The target is a nuclear transport factor 2 family protein from Helicobacter: MTNISEYEAIIEVINTYLKGANSGKSELMKPAFANNAIMQGTNKDGSIVSGSIENLYKVIDESGEAKGAKSHIDVLYIGESIASVRVMIENWHGLHFTDLHQLFKSNGQWKIVAKAYHTH

The starting binder is a nanobody, numbered sequentially along its chain: DVQLVESGGGLVQAGGSLRLSCAASGFTVSPASLYWGRQAPGKGREWVSFIWRLLGWKAYASSVKGRFTISRDNAKNTLYLQMNNLKPEDTALYYCAKAKRKKLPGADSWGQGTQVTVSS

Predicted structure:
Amino acid sequence: MTNISEYEAIIEVINTYLKGANSGKSELMKPAFANNAIMQGTNKDGSIVSGSIENLYKVIDESGEAKGAKSHIDVLYIGESIASVRVMIENWHGLHFTDLHQLFKSNGQWKIVAKAYHTH
Amino acid sequence: DVQLVESGGGLVQAGGSLRLSCAASGFTVSPASLYWGRQAPGKGREWVSFIWRLLGWKAYASSVKGRFTISRDNAKNTLYLQMNNLKPEDTALYYCAKAKRKKLPGADSWGQGTQVTVSS
Repeated sequence: MTNISEYEAIIEVINTYLKGANSGKSELMKPAFANNAIMQGTNKDGSIVSGSIENLYKVIDESGEAKGAKSHIDVLYIGESIASVRVMIENWHGLHFTDLHQLFKSNGQWKIVAKAYHTH
Repeated sequence: DVQLVESGGGLVQAGGSLRLSCAASGFTVSPASLYWGRQAPGKGREWVSFIWRLLGWKAYASSVKGRFTISRDNAKNTLYLQMNNLKPEDTALYYCAKAKRKKLPGADSWGQGTQVTVSS
């Protein structure tokens, strides 16, 4: 049965991701992701990014703090072992994104297993 | 040591186009972010465009968005800035820079610059 504590746990996972992204410290976001998480997205020029979430960690560490970034979290679905969340990000180093995060609950812990994004 | 040499500047009428090149030499410019900045006479430096090597993300200052395009040729280790619909306020010394790790838009090194002058 989904309850408020599950909702709050999912929000906290996404906030963990955002803390890493905004601070420029991938070590802070790694607990939010499954070890084998994947990321796919479309760049503004139409090119496709696909691969391991490790590529995000590298870019986050290279970029440093994103002082002006703003974000908004919309939980789209919560089930017993899966969840979907949309994140809107504005002005992360001058970039704007819409993320869709798929989460999976394993061993009592929610983790992001897939991130898809669109670069605006 | 990384060396950054800009070229392609010149005098152009408003509405015209120029393509700047930044040849990087030195070795192992491995996953460094490179970017373009500019400095107008009597003003401070401002960033113009960033490109993230690993994910291919590209960001632009609002004053040039839609008019300028950053690109990179990894085989030639060269960064480009295609400048279209140039305006007199684009007149500046244009630099390429190796981004300071964790401190965008800071720089570890930059080139001597190439002058772009846009006349009415």

All structures here are computed, so every effect on binding is a prediction, not a measurement.

What does W57A do in the binder's CDR2 loop? The modelled interaction gets weaker. Trp57 lies against target Val59, Trp92, Leu95, Phe97 and Tyr117, and hydrogen-bonds to Tyr117. The variant cannot be placed reliably, but a methyl group probably leaves most of this hydrophobic patch uncovered. The starting design remains the current lead.

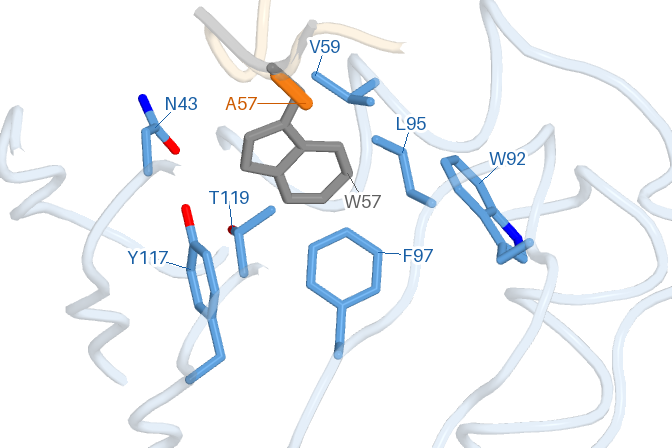
W57A laid onto the earlier pose, with the old side chain gray, the new one orange and target residues, including Trp92, Phe97 and Tyr117, blue. Dashes in these pictures mark polar contacts in a single prediction; some don't hold up in repeat predictions, and the text doesn't count them.

How does L55F fare in the same loop? It brings a predicted loss. The binder's Leu55 touches target Met39 and Val59, while its backbone hydrogen-bonds to target Asn43. With no trustworthy pose for the variant, we can only infer that a rigid ring fits this space less well.

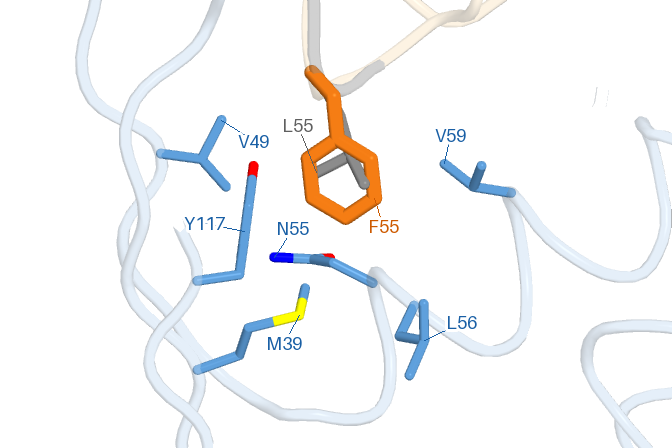
L55F near target Met39, Val49 and Val59.

What about K103I, over in CDR3? This mutation is predicted to diminish binding. Lys103 only grazes target Ser63 and Gly64, and the variant's placement is uncertain, so the contacts do not explain the loss.

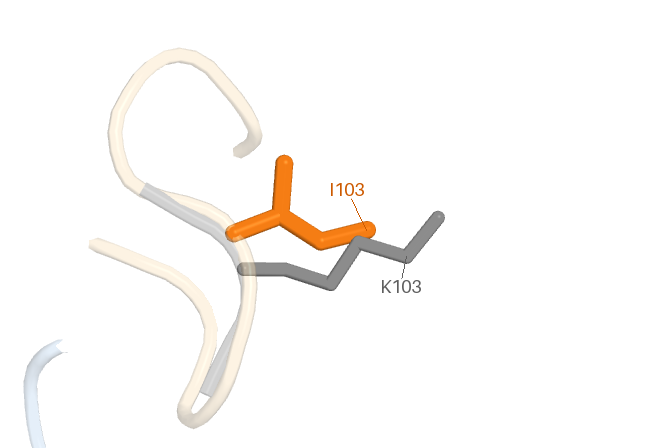
K103I laid onto the earlier pose, with no target residue close enough to draw.

What happens when L55I swaps leucine for its isomer? The modelled interaction weakens, and no dependable pose emerges. Isoleucine is similarly greasy but branches closer to the backbone, which suggests that shape matters where the binder meets target Met39 and Val59.

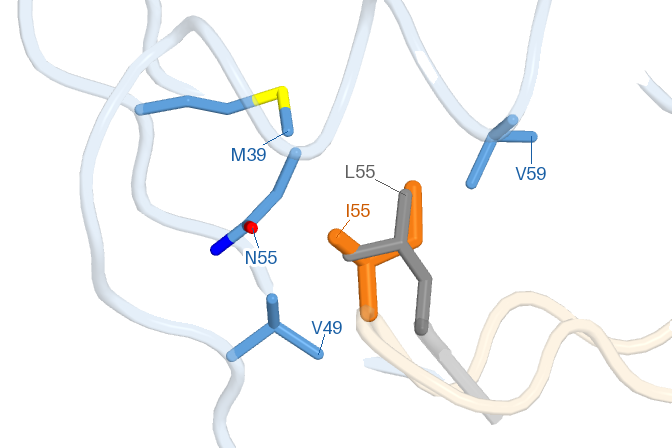
L55I beside target Met39, Val49 and Val59.

How does CDR2 respond to K58L? The result is a predicted loss. The binder's Lys58 forms a salt bridge with target Asp45, which leucine cannot do. That is a plausible cause, though the variant's own contacts are unresolved.

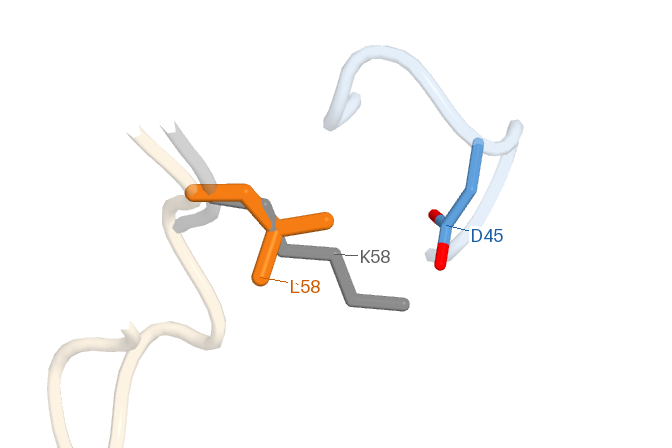
K58L with target Asp45.

And a polar side chain there, with K58N? This too is predicted to diminish binding, again without a reliable pose. Asparagine can hydrogen-bond but carries no charge, so both replacements point to a role for positive charge near target Asp45.

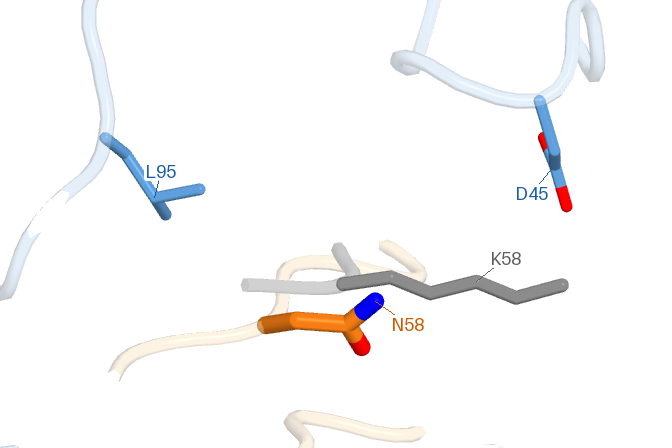
K58N near target Asp45 and Leu95.

What does K102T do in CDR3? It weakens the modelled interaction. Lys102 rests against target Asp61 and shares a backbone-to-backbone hydrogen bond with target Glu62. The new arrangement is unclear, but threonine's branch next to the main chain may disfavor the loop shape that this bond needs.

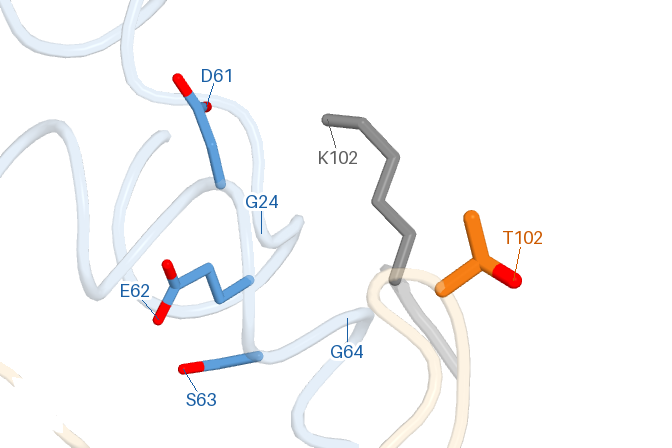
K102T alongside target Asp61, Glu62 and Ser63.

Back in CDR2, where does L54T lead? To a predicted loss. Leu54 sits against Asn55, Lys58 and Val59 on a target helix. The variant has no well-defined pose, but the smaller, more polar threonine probably covers that surface poorly.

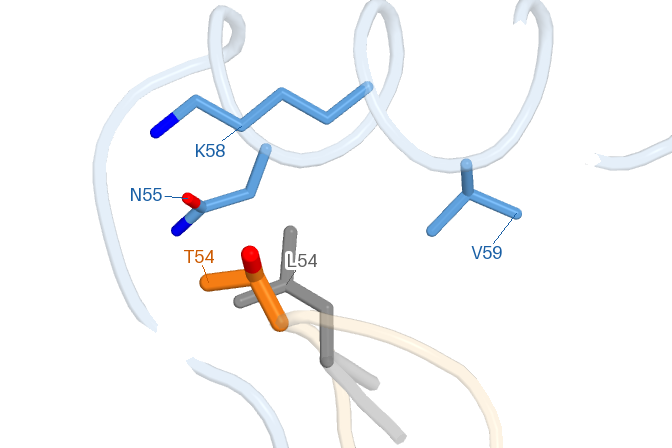
L54T facing target Asn55, Lys58 and Val59.

How does L54I compare? Predicted binding is about level with the current lead, so leucine stays. Isoleucine keeps the contacts with target Lys58 and Val59 and drops the one with target Asn55. Hydrophobic bulk seems to matter more here than exact shape.

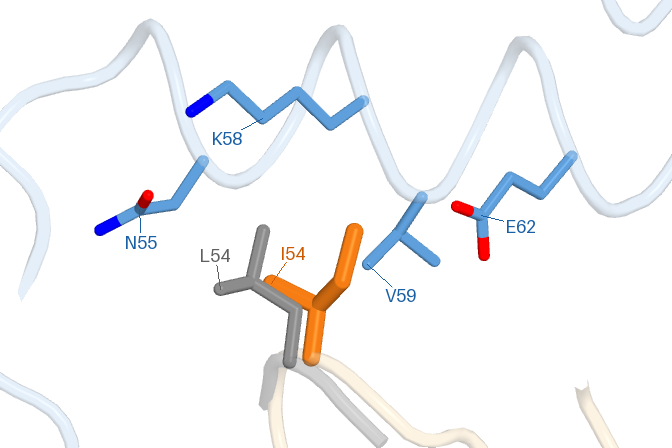
L54I near target Asn55, Lys58, Val59 and Glu62.

What comes of S33N in CDR1? A predicted gain, making this variant the current lead. Ser33 only brushes target Glu62, whereas the longer asparagine hydrogen-bonds to it. The binder's Arg53 also gains a salt bridge to that glutamate, while Leu54 loses contact with target Asn55. Better polar pairing around Glu62 is the likely benefit.

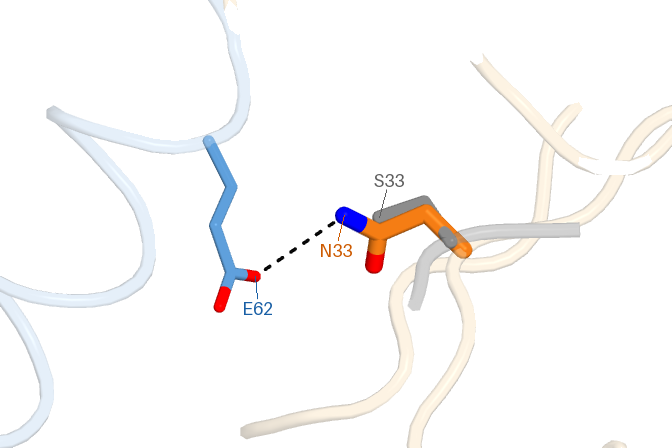
S33N with target Glu62.

On this background, what does K102H do? The modelled interaction is essentially unchanged, and the mutation is not kept. Histidine preserves the backbone bond to target Glu62, leans on target Asp61 and hydrogen-bonds to that residue's backbone. Added contacts do not always add up to a predicted gain.

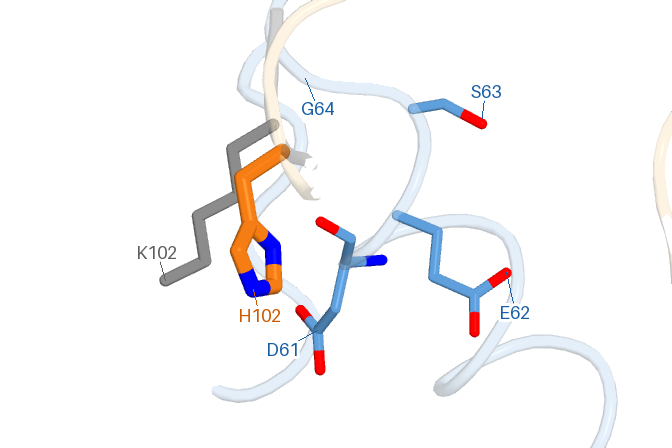
K102H beside target Asp61 and Glu62.

What if L55D puts a charge into CDR2? The predicted loss is large. In the current lead, Leu55 nestles among target Met39, Val49 and Val59. The variant cannot be positioned with confidence, but burying a carboxylate among these nonpolar side chains would probably strip away its water with little in return.

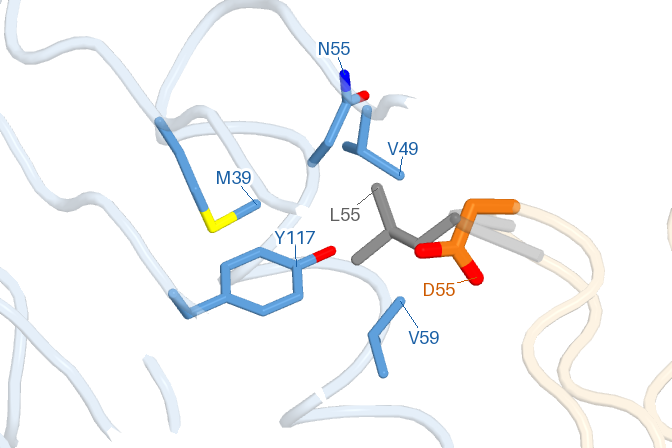
L55D laid onto the earlier pose, near target Met39, Val49 and Val59.

How does CDR3 take R101G? Predicted binding holds about steady, and arginine stays. Arg101 has only a glancing contact with target Glu62, and glycine makes no lasting contact. The neighboring Lys102 also loses its backbone bond to Glu62, apparently at little net cost.

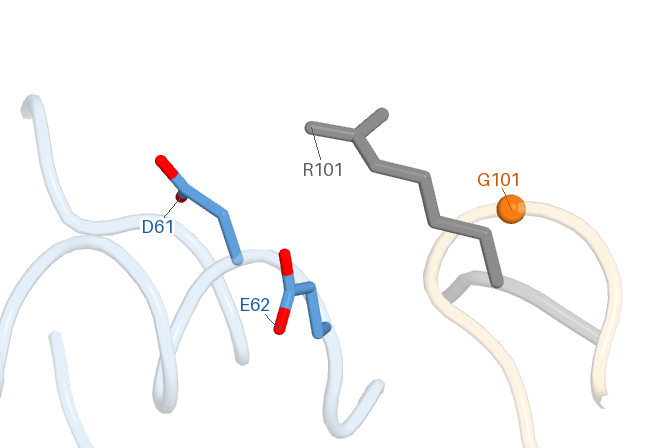
R101G near target Asp61 and Glu62.

And glycine one position along, with K102G? This is predicted to boost binding, and it joins S33N in the current lead. The backbone bond to target Glu62 needs no side chain and survives, while the binder's Arg101 now settles against Glu62. Glycine may let the loop take a shape that is harder to reach with lysine, histidine or threonine.

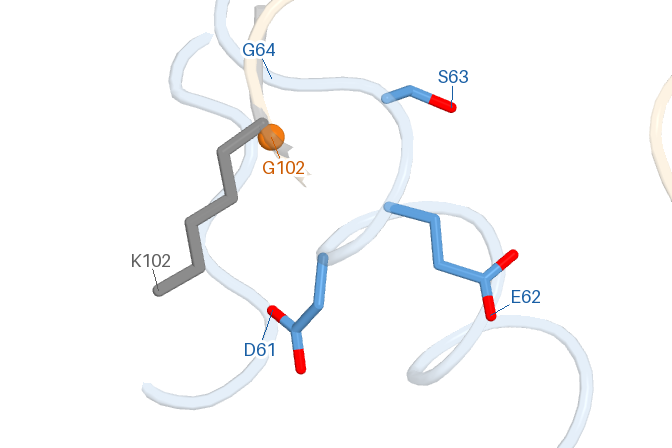
K102G alongside target Asp61, Glu62 and Ser63.

Further along CDR3, what is the effect of G106E? The modelled interaction gets stronger, and the mutation is carried forward. Neither residue holds a steady contact with the target, and the binder's Trp52 loses its packing against target Trp92, so the contacts leave this gain unexplained.

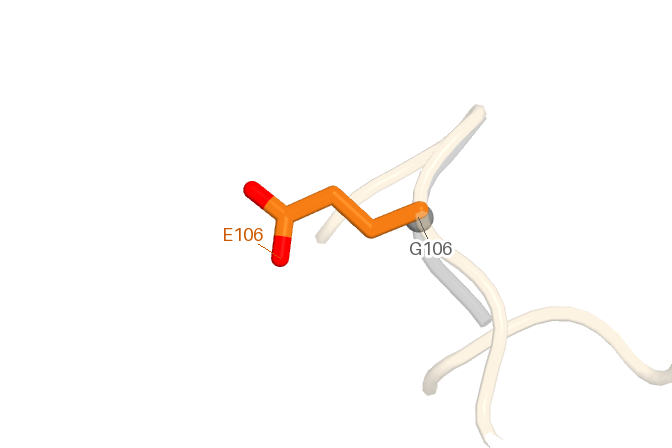
G106E, with no target residue near enough to show.

What does P31D bring to CDR1? A predicted gain, so it enters the current lead. Neither proline nor aspartate engages the target consistently. Elsewhere in the binder, Trp52 gains contact with target Val59 and Leu55 loses contact with target Met39. The effect may be indirect, perhaps through releasing proline's constraint on the loop.

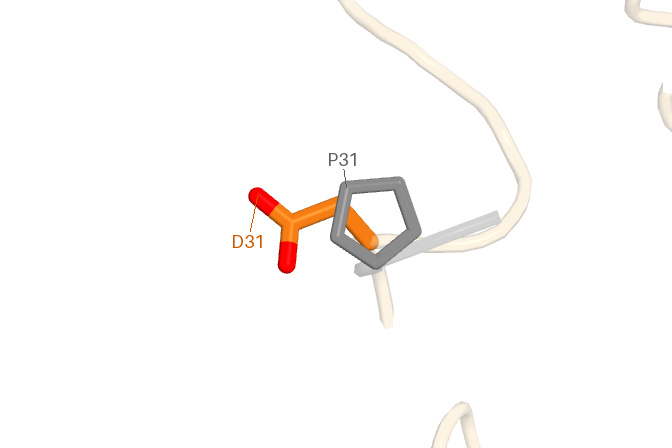
P31D, with no target residue within drawing range.

How does L104G play out in CDR3? It is predicted to diminish binding, and leucine is retained. The backbone hydrogen bond with target Ser63 persists, but the packing against that serine disappears. The leucine side chain therefore seems to contribute in its own right.

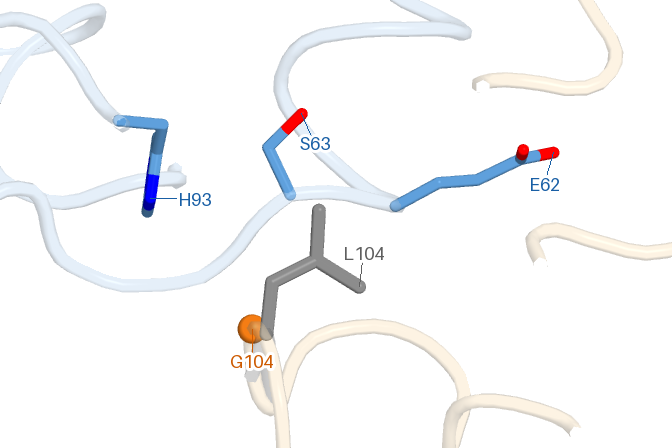
L104G near target Glu62, Ser63 and His93.

What follows from R53Y in CDR2? The modelled interaction gets weaker, so the current lead stands. Tyrosine still lies against target Glu62, but a hydrogen bond replaces arginine's salt bridge. A neutral hydroxyl is probably a poorer partner for this carboxylate than a positive charge.

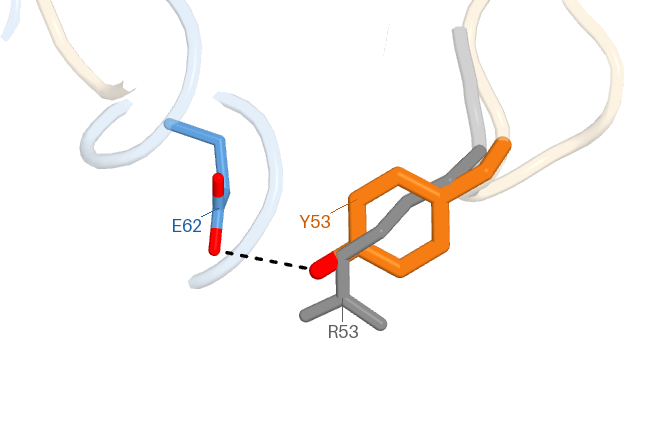
R53Y with target Glu62.

The best design overall combines P31D, S33N, K102G and G106E, with a confidently modelled interface and a large predicted gain over the start: DVQLVESGGGLVQAGGSLRLSCAASGFTVSDANLYWGRQAPGKGREWVSFIWRLLGWKAYASSVKGRFTISRDNAKNTLYLQMNNLKPEDTALYYCAKAKRGKLPEADSWGQGTQVTVSS

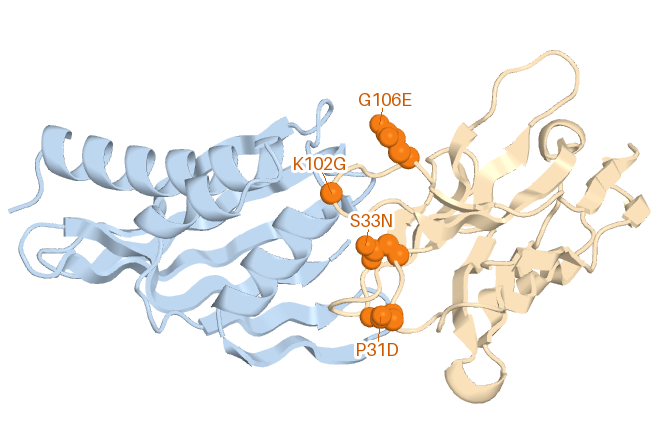
The whole final complex, with the target pale blue, the binder pale orange and the side chains that differ from the start as orange spheres.

The predictions favor a binder with a hydrophobic center in CDR2. Trp57 spans the target's patch of Val59, Trp92, Leu95, Phe97 and Tyr117. Trp52, which no variant changes, touches target Val59, His93 and Leu95 and hydrogen-bonds to Ser63. Binder position 55 prefers leucine to every alternative tried, while position 54 accepts leucine or isoleucine.

Around that center, the models favor polar partners for target Glu62: asparagine at binder position 33, arginine at 53 and the backbone of a glycine at 102. Arg101 also forms a salt bridge to Glu62 in the best design, and Leu104 supplies both packing and a backbone bond to target Ser63. The binder's Asp31, Lys103 and Glu106 are favored for reasons the contacts do not reveal. Lysine is also preferred at binder position 58, although its salt bridge to target Asp45 is not among the final contacts.

The predictions argue against shrinking the binder's Trp57, Leu54 or Leu104, removing the positive charge at 53 or 58, placing threonine at 102 and, above all, putting an acidic side chain at 55.